# Greasy helices with a charged rim: fitting a nanobody to a helix-turn-helix protein

How does one small protein hold a surface that is oily in the middle and charged at the edges? Nonpolar side chains want to be covered by other nonpolar groups, while acidic ones want a positive partner. A binder has to satisfy both at once, with a few loops.

The target is a helix-turn-helix domain-containing protein from Rhizobiaceae, a fold best known for binding DNA. The binder is a nanobody, whose three loops (CDR1, CDR2 and CDR3) do most of the touching. Residues are numbered sequentially along each chain, not by an antibody scheme.

Target sequence: MNPYSEPERLTIMLACCYKASQQHFSHLPLRYLISPPNHMLDAALARQVALYIFHEEFNVPRRRIVSMLGIARSTMLMAVRVIEARRADGVFDRMYHRVASRAGDLFMAELAKAAEAA

Starting nanobody: QVKLEESGGGLVQAGGSLRLSCAASERTFSIRLMAWFRQAPGAEREFVAVIDWRDGSTYYADSVKGRFTISRDNAKVTVYLQMNNLKREDTAVYFCAVSYLRIGAGLEKRYAYWGQGTQVTVSS

In silico complex, binder last:
Amino acid sequence: MNPYSEPERLTIMLACCYKASQQHFSHLPLRYLISPPNHMLDAALARQVALYIFHEEFNVPRRRIVSMLGIARSTMLMAVRVIEARRADGVFDRMYHRVASRAGDLFMAELAKAAEAA
Amino acid sequence: QVKLEESGGGLVQAGGSLRLSCAASERTFSIRLMAWFRQAPGAEREFVAVIDWRDGSTYYADSVKGRFTISRDNAKVTVYLQMNNLKREDTAVYFCAVSYLRIGAGLEKRYAYWGQGTQVTVSS
Repeated sequence: MNPYSEPERLTIMLACCYKASQQHFSHLPLRYLISPPNHMLDAALARQVALYIFHEEFNVPRRRIVSMLGIARSTMLMAVRVIEARRADGVFDRMYHRVASRAGDLFMAELAKAAEAA
Repeated sequence: QVKLEESGGGLVQAGGSLRLSCAASERTFSIRLMAWFRQAPGAEREFVAVIDWRDGSTYYADSVKGRFTISRDNAKVTVYLQMNNLKREDTAVYFCAVSYLRIGAGLEKRYAYWGQGTQVTVSS
């Protein structure tokens, strides 16, 4: 059922998080979520949603994410703080849960494809 | 890969108790949930209980609340299900399962790895 090594699994999980967030922020090309242009606040937010889901829902420690992405620790801490603050708003929190659920769906589909290919 | 081994099933009288165990072969920060599901003959598999490996919080199906307790041993990546005051309707194969994510904790589709199951039979 789980054909991936841990590093491969984490890479796929992160890709699913980015994809799910991009599907909500669908005006943005995926590359802007991965590397947001300076001052593009919606791209930065979309990235923060993806990173938060990777940390909070997939249980990946902040240190591991920082190491994987080569981003500043402060960038990861800010993502957590911003999303937690925004989740106090019910409309945002409902959107968050839809995106998180989508990330989970995408990841389980990847696992299923890998199992079939075996 | 994560391998799950359940144990502790058997035959027990109504009102009795059993303790199930499930040991996982892999300890990793990416395991988020460990859960028990059960399947009675001719029925769909149903959620019983889950423990969140990150913070230790627990959730139970209404049918078992107050009678069943899920717990863990962090040193041995092992989850337990203490089943008290057992009833005939608790008869089922009990499955241990692991998920990498918290969303959808009661949904079997979220669980990546499953044990082979252990039979619990409650007699009158």

On the target, M13, F58, F107, M108 and L111 supply the oily surface. E56, E57 and D105 bring negative charge, R9 brings positive charge, and N59 and the chain start (M1, N2, P3) add polar and flexible edges. In the starting model, the binder's CDR3 covers most of this, with CDR1 and CDR2 near E56 and N59.

Both the structures and the verdicts on binding below are computed, drawn from modelled complexes and the scores of their interfaces; nothing here was measured. Each trial is compared with the parent, the best design so far.

## Trial 1: R32→K and R110→Y

The parent is the starting nanobody. In CDR1, R32 hydrogen-bonds to the backbone of the target's E56 and rests against N59. In CDR3, R110 forms a salt bridge with D105, hydrogen-bonds to S101 and its backbone, and lies against G104. The substitutions keep a positive charge at 32 but replace the one at 110 with an aromatic ring.

If R32→K and R110→Y are introduced together, binding to the target is predicted to weaken. The parent stays. The model does not settle on a trustworthy placement for either new residue, so the contacts cannot say which substitution is responsible.

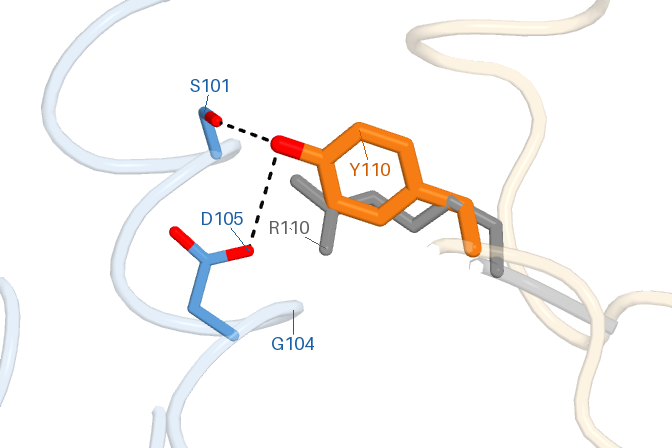
Close-up of R110→Y near the target's S101, G104 and D105, with the old side chain in gray, the new one in orange and the target's residues in blue. Dashes in these pictures mark polar contacts in a single prediction; the description keeps to bonds found in a majority of the models.

## Trial 2: Y100→R and L101→I

Both positions are in CDR3. Y100 lies against the target's R9, M13 and F107 and hydrogen-bonds to N2 and R9. Its neighbor L101 covers F58 and G104. The first substitution trades an aromatic ring for a positive charge; the second only changes the shape of a nonpolar side chain.

In the Y100→R, L101→I variant, recognition of the target is predicted to be poorer, and the parent is kept. No reliable placement emerges for either residue. A likely contributor is R100, which brings positive charge toward the target's own R9 and gives up the aromatic ring.

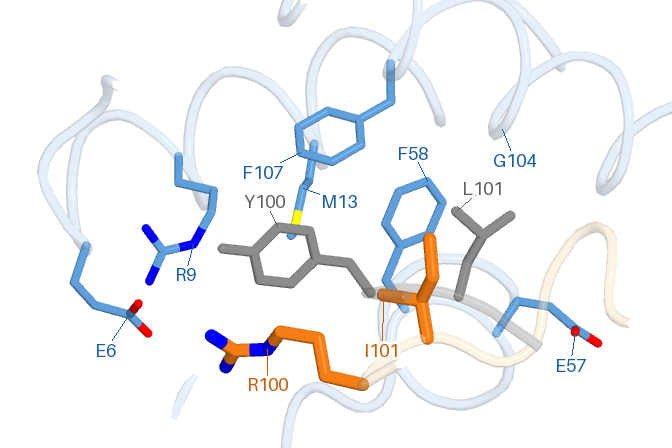
Close-up of Y100→R and L101→I, with target residues including R9, M13, F58 and F107.

## Trial 3: E26→Y and S30→K

Now CDR1 changes at two places. E26 makes a salt bridge with the target's R9, while S30 has only marginal contact with R9, M13, F58 and N59.

In simulations of the complex, the E26→Y, S30→K variant is predicted to bind about as favorably as the parent, which is therefore retained. Y26 has no lasting contact with the target. K30 gains a salt bridge with the target's E6 but sits near the like-charged R64. Perhaps the salt bridge gained offsets the one lost.

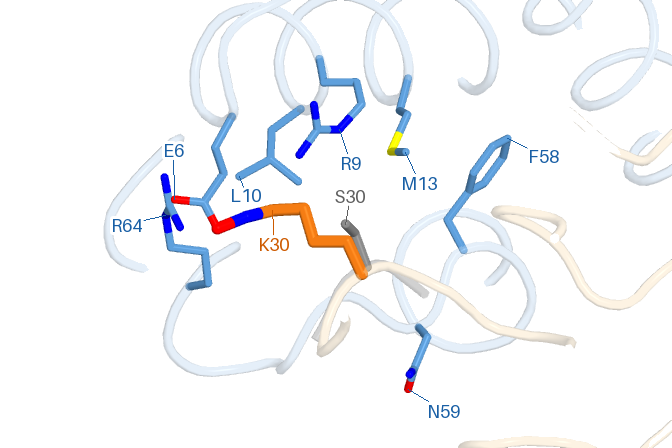
Close-up of S30→K, with target residues including E6, R9, N59 and R64.

## Trial 4: R32→T and L107→E

R32 returns, this time exchanged for a small, uncharged residue. It still starts from its hydrogen bond to the backbone of E56 and its contact with N59. L107, in CDR3, has no steady contact with the target.

If R32→T and L107→E are introduced, binding to the target is predicted to improve. Both substitutions carry forward into a new parent. T32 still rests against N59 but no longer bonds to E56, and E107 touches the target no more than L107 did. These contacts do not explain the gain, nor do they divide the credit.

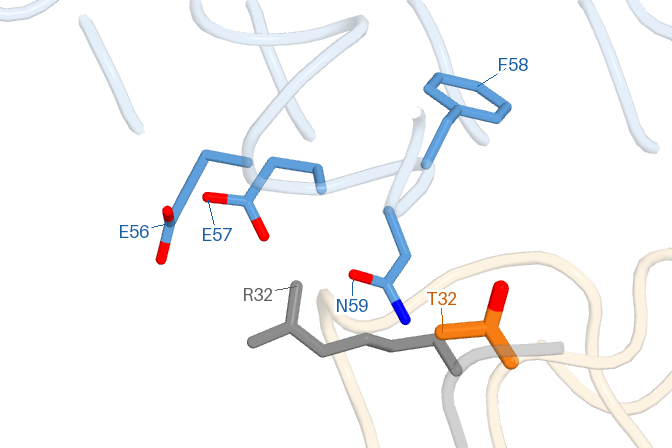
Close-up of R32→T beside the target's E56, E57, F58 and N59.

## Trial 5: I103→Y and A112→G

In the new parent, I103 of CDR3 lies against the target's A100, and its backbone hydrogen-bonds to E57. A112, further along the loop, only grazes M108 and L111. One substitution adds a large ring with a hydroxyl; the other removes a methyl group.

In the I103→Y, A112→G variant, recognition of the target is predicted to be much poorer. The parent is unchanged. Neither residue is placed dependably, so the cause stays open between the two.

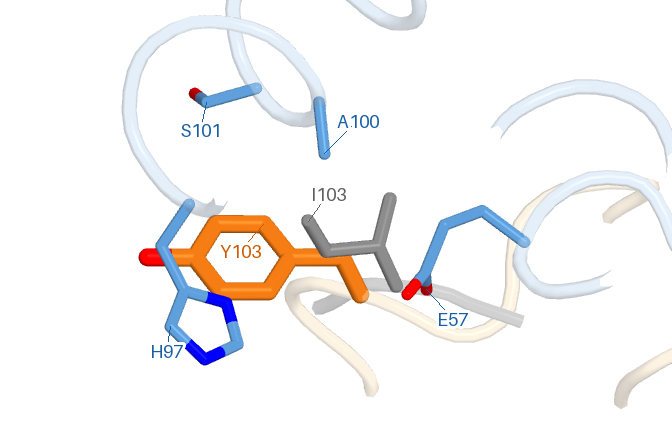
Close-up of I103→Y near the target's E57, H97, A100 and S101.

## Trial 6: D52→H and Y100→V

D52, in CDR2, makes no steady contact with the target. Y100 now lies against R9, M13, F107 and L111. Valine keeps that position nonpolar but is much smaller and has no ring.

In simulations of the complex, the D52→H, Y100→V variant is predicted to bind less favorably than the parent, which stands. V100 still touches M13 and F107 but loses R9 and L111, although the binder's F29 picks up contact with R9. H52, like D52, touches nothing. The smaller side chain at 100 probably covers too little of the oily surface.

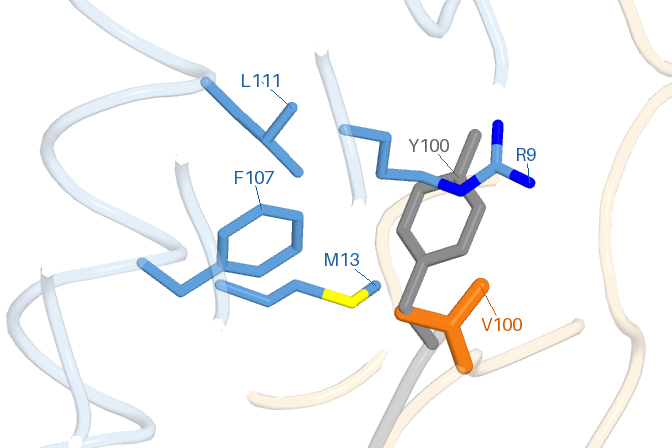
Close-up of Y100→V among the target's R9, M13, F107 and L111.

## Trial 7: F29→W and Y100→F

Here Y100 keeps its ring and loses only its hydroxyl. In CDR1, F29, which has no steady contact in the parent, becomes the larger tryptophan.

If F29→W and Y100→F are introduced, binding to the target is predicted to stay about the same, so the parent is not replaced. F100 lies against the same four residues, R9, M13, F107 and L111, and W29 adds contact with the target's E6. The preserved aromatic surface at 100 plausibly accounts for the small effect.

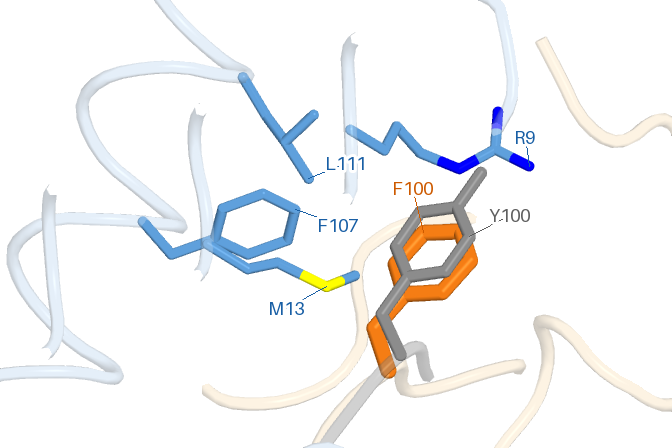
Close-up of Y100→F among the target's R9, M13, F107 and L111.

## Trial 8: Y100→P and I103→K

Two positions in the heart of CDR3 change. Y100, which lies against R9, M13, F107 and L111, becomes a compact, ringless proline. I103, which touches A100 and bonds to E57 through its backbone, becomes a charged lysine.

In the Y100→P, I103→K variant, recognition of the target is predicted to be far poorer, and the parent remains. The model finds no dependable position for either residue. Losing the aromatic ring at 100 is a reasonable suspect, but the pair does not isolate it.

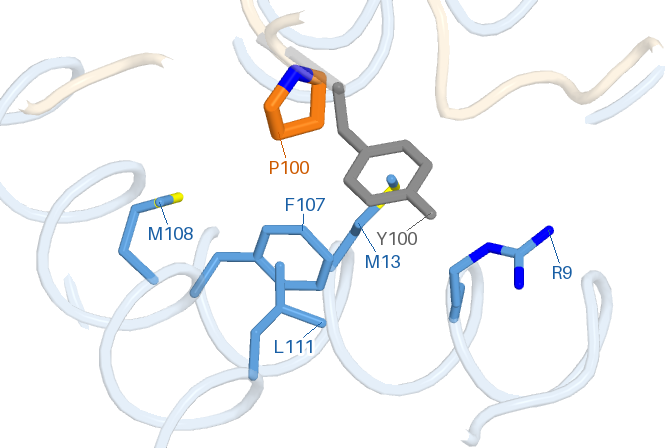
Close-up of Y100→P near target residues including R9, M13, F107 and L111.

## Trial 9: R102→Q and I103→L

R102, in CDR3, forms a salt bridge with the target's E56, lies against E57 and shares a backbone-to-backbone hydrogen bond with it. Glutamine is polar but uncharged. I103→L is a gentle swap of one nonpolar side chain for another.

In simulations of the complex, the R102→Q, I103→L variant is predicted to bind less favorably than the parent, which is kept. Q102 retains both contacts with E57 but not the salt bridge. L103 keeps its backbone bond to E57 and its contact with A100, and adds S101. The lost charge pairing is the likelier reason.

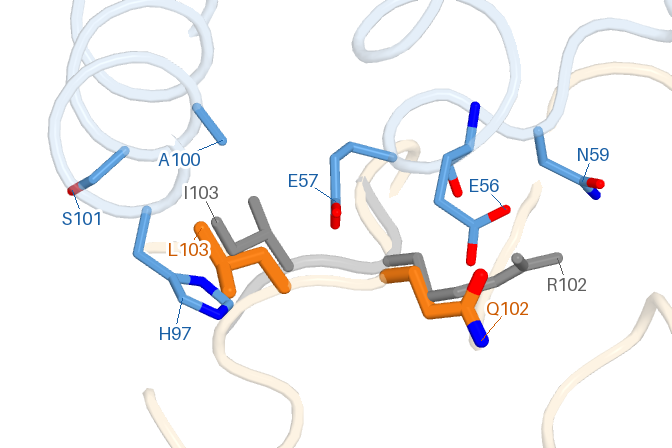
Close-up of R102→Q and I103→L, with target residues including E56, E57, A100 and S101.

## Trial 10: Y100→F and R102→T

Y100→F reappears, now beside a different change: R102, with its salt bridge to E56, becomes a short, uncharged threonine.

If Y100→F and R102→T are introduced, binding to the target is predicted to weaken sharply, and the parent holds. F100 keeps R9, M13 and F107 but not L111. T102 keeps the backbone bond to E57 and adds another hydrogen bond to it, yet loses the salt bridge. Elsewhere, E26 gains a salt bridge with R9, while I103 loses its backbone bond to E57. Removing the positive charge at 102 is again a plausible cause.

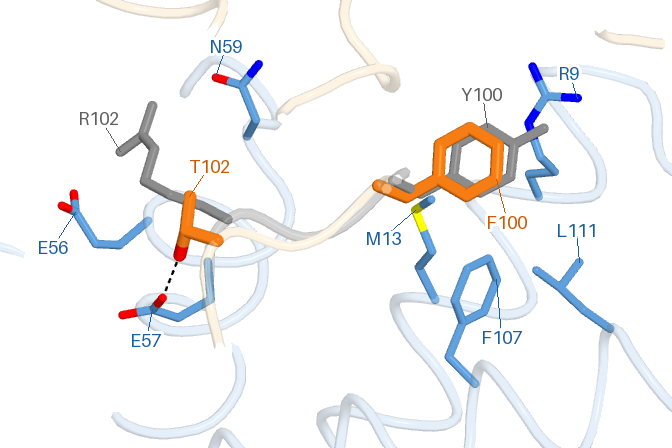
Close-up of Y100→F and R102→T, with target residues including R9, M13, E56, E57 and F107.

## Trial 11: W53→L and R110→Y

R110→Y also returns, with a new companion. R110 now bonds to the backbone of the target's S101 and pairs with D105. W53, in CDR2, has no steady contact.

In the W53→L, R110→Y variant, recognition of the target is predicted to be better, and both substitutions join the parent. Y110 lies against G104 and D105 and hydrogen-bonds to D105; L53 still touches nothing. Nearby, T32 gains a hydrogen bond to N59, L101 reaches F107, and I103 exchanges its backbone bond to E57 and its contact with A100 for F58. Tyrosine may suit this spot because it combines a broad ring with a polar hydroxyl, though the pair leaves the credit shared.

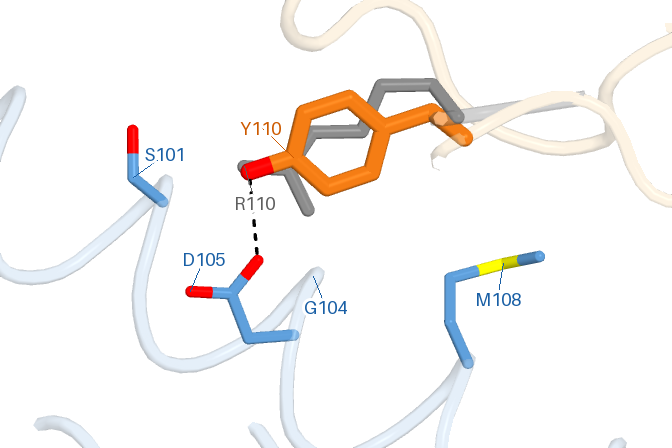
Close-up of R110→Y near the target's S101, G104, D105 and M108.

## Trial 12: A105→I and Y111→W

These two CDR3 residues sit at the margin. A105 has no steady contact with the target, and Y111 barely reaches M108. Both substitutions add bulk.

In simulations of the complex, the A105→I, Y111→W variant is predicted to bind less favorably than the parent, which stays in place. Direct contacts at the two sites hardly change, but the binder's Y113 no longer lies against the target's N2. The added bulk may disturb the loop, though the contacts offer only a weak explanation.

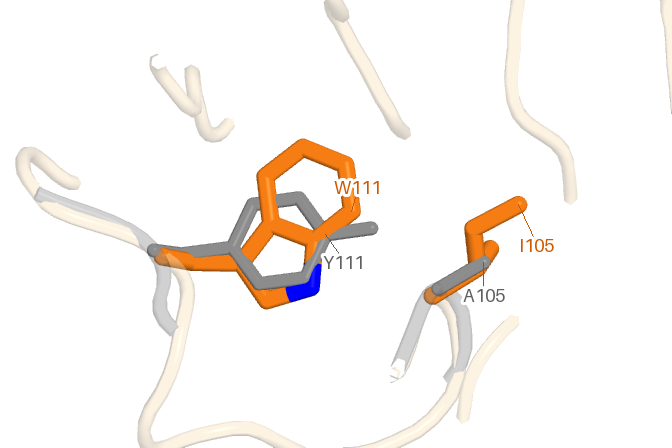
Close-up of A105→I and Y111→W, with no target residue close enough to be drawn.

## Trial 13: R102→S and Y110→R

One substitution removes the arginine that pairs with E56. The other restores arginine at 110, where Y110 touches G104 and D105 and hydrogen-bonds to D105.

If R102→S and Y110→R are introduced, binding to the target is predicted to weaken, so the parent is retained. S102 keeps a backbone bond to E57 and adds a hydrogen bond, but loses the salt bridge with E56. R110 regains its salt bridge with D105 and its bonds to S101. I103 shifts from F58 to A100. The missing charge at 102 probably matters, but the change at 110 may contribute too.

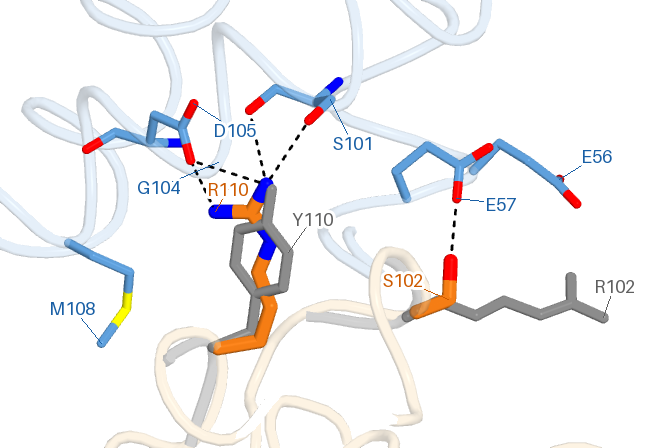
Close-up of R102→S and Y110→R, with target residues including E56, E57, S101 and D105.

## Trial 14: R54→N and I103→F

In CDR2, R54 lies against the target's N59; asparagine is shorter and uncharged. In CDR3, I103 touches E57 and F58, and phenylalanine offers a larger, fully nonpolar ring.

In the R54→N, I103→F variant, recognition of the target is predicted to be better, and both substitutions enter the parent. N54 hydrogen-bonds to N59. F103 covers E57, A100 and S101, while L101 loses its contact with F107. The new polar pairing and the wider nonpolar surface could each help; the trial does not separate them.

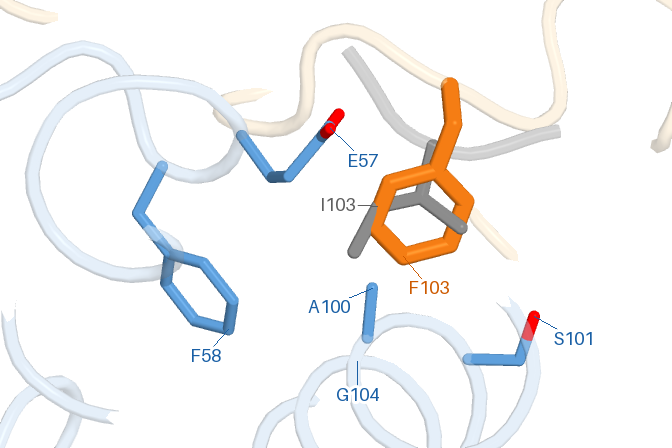
Close-up of I103→F, with target residues including E57, F58, A100 and S101.

## Trial 15: L101→K and Y113→F

L101 lies against the target's F58. Y113, near the end of CDR3, touches M1 and N2 and hydrogen-bonds to N2. The substitutions put a charge at the first position and remove a hydroxyl from the second.

In simulations of the complex, the L101→K, Y113→F variant is predicted to bind far less favorably than the parent, which is kept. Neither residue finds a dependable place. Lysine is a poor match for oily F58, which may be part of the reason, but the role of Y113's hydroxyl is unresolved.

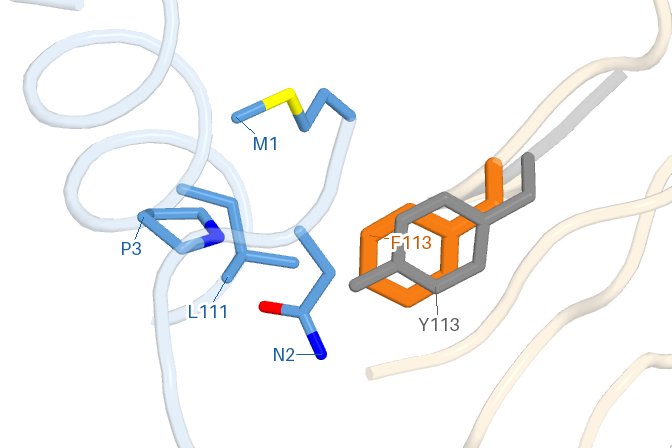
Close-up of Y113→F near the target's M1, N2, P3 and L111.

## The design that remains

The overall best is the parent from trial 14, carrying R32→T, L107→E, W53→L, R110→Y, R54→N and I103→F. It is predicted to bind far better than the starting nanobody.

Final nanobody: QVKLEESGGGLVQAGGSLRLSCAASERTFSITLMAWFRQAPGAEREFVAVIDLNDGSTYYADSVKGRFTISRDNAKVTVYLQMNNLKREDTAVYFCAVSYLRFGAGEEKYYAYWGQGTQVTVSS

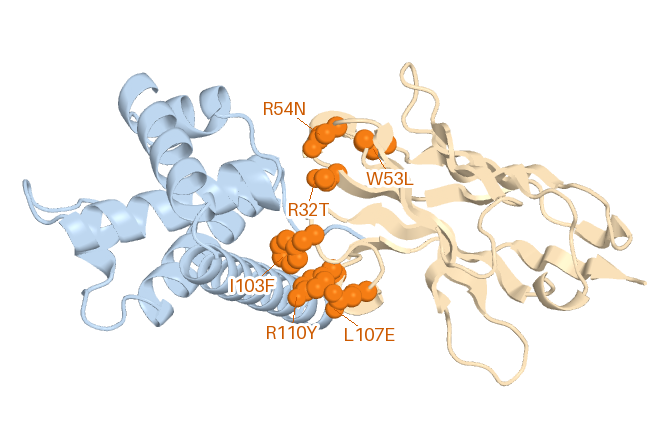
The whole final complex, with the target in pale blue, the binder in pale orange and the side chains that differ from the start as orange spheres.

## What this target wants from a binder

The predictions favor a CDR3 that does two jobs. Position 100 needs an aromatic side chain against R9, M13 and F107: phenylalanine is tolerated in one pairing, while the variants with arginine, valine or proline all fare worse. Position 102 favors arginine, whose charge pairs with E56; glutamine, threonine and serine all lose that salt bridge, and every variant carrying them falls behind, though always with a second substitution present.

Around this core, leucine at 101 suits F58, and lysine there looks risky. At 103, phenylalanine appears in an improved design, but tyrosine appears in a much poorer one, so a ring alone is no guarantee. Tyrosine at 110 looks favorable beside G104 and D105 in the later designs, despite its poor showing with R32→K. K109, which pairs with D105, and Y113, which meets M1 and N2, also belong to the final interface, but K109 is never varied and Y113 is never tested alone.

At the edge, small polar residues at 32 and 54 suit N59 in the final model. What the predictions advise against is giving up the ring at 100 or the positive charge at 102, and adding bulk at 105 and 111, where there is little contact to gain.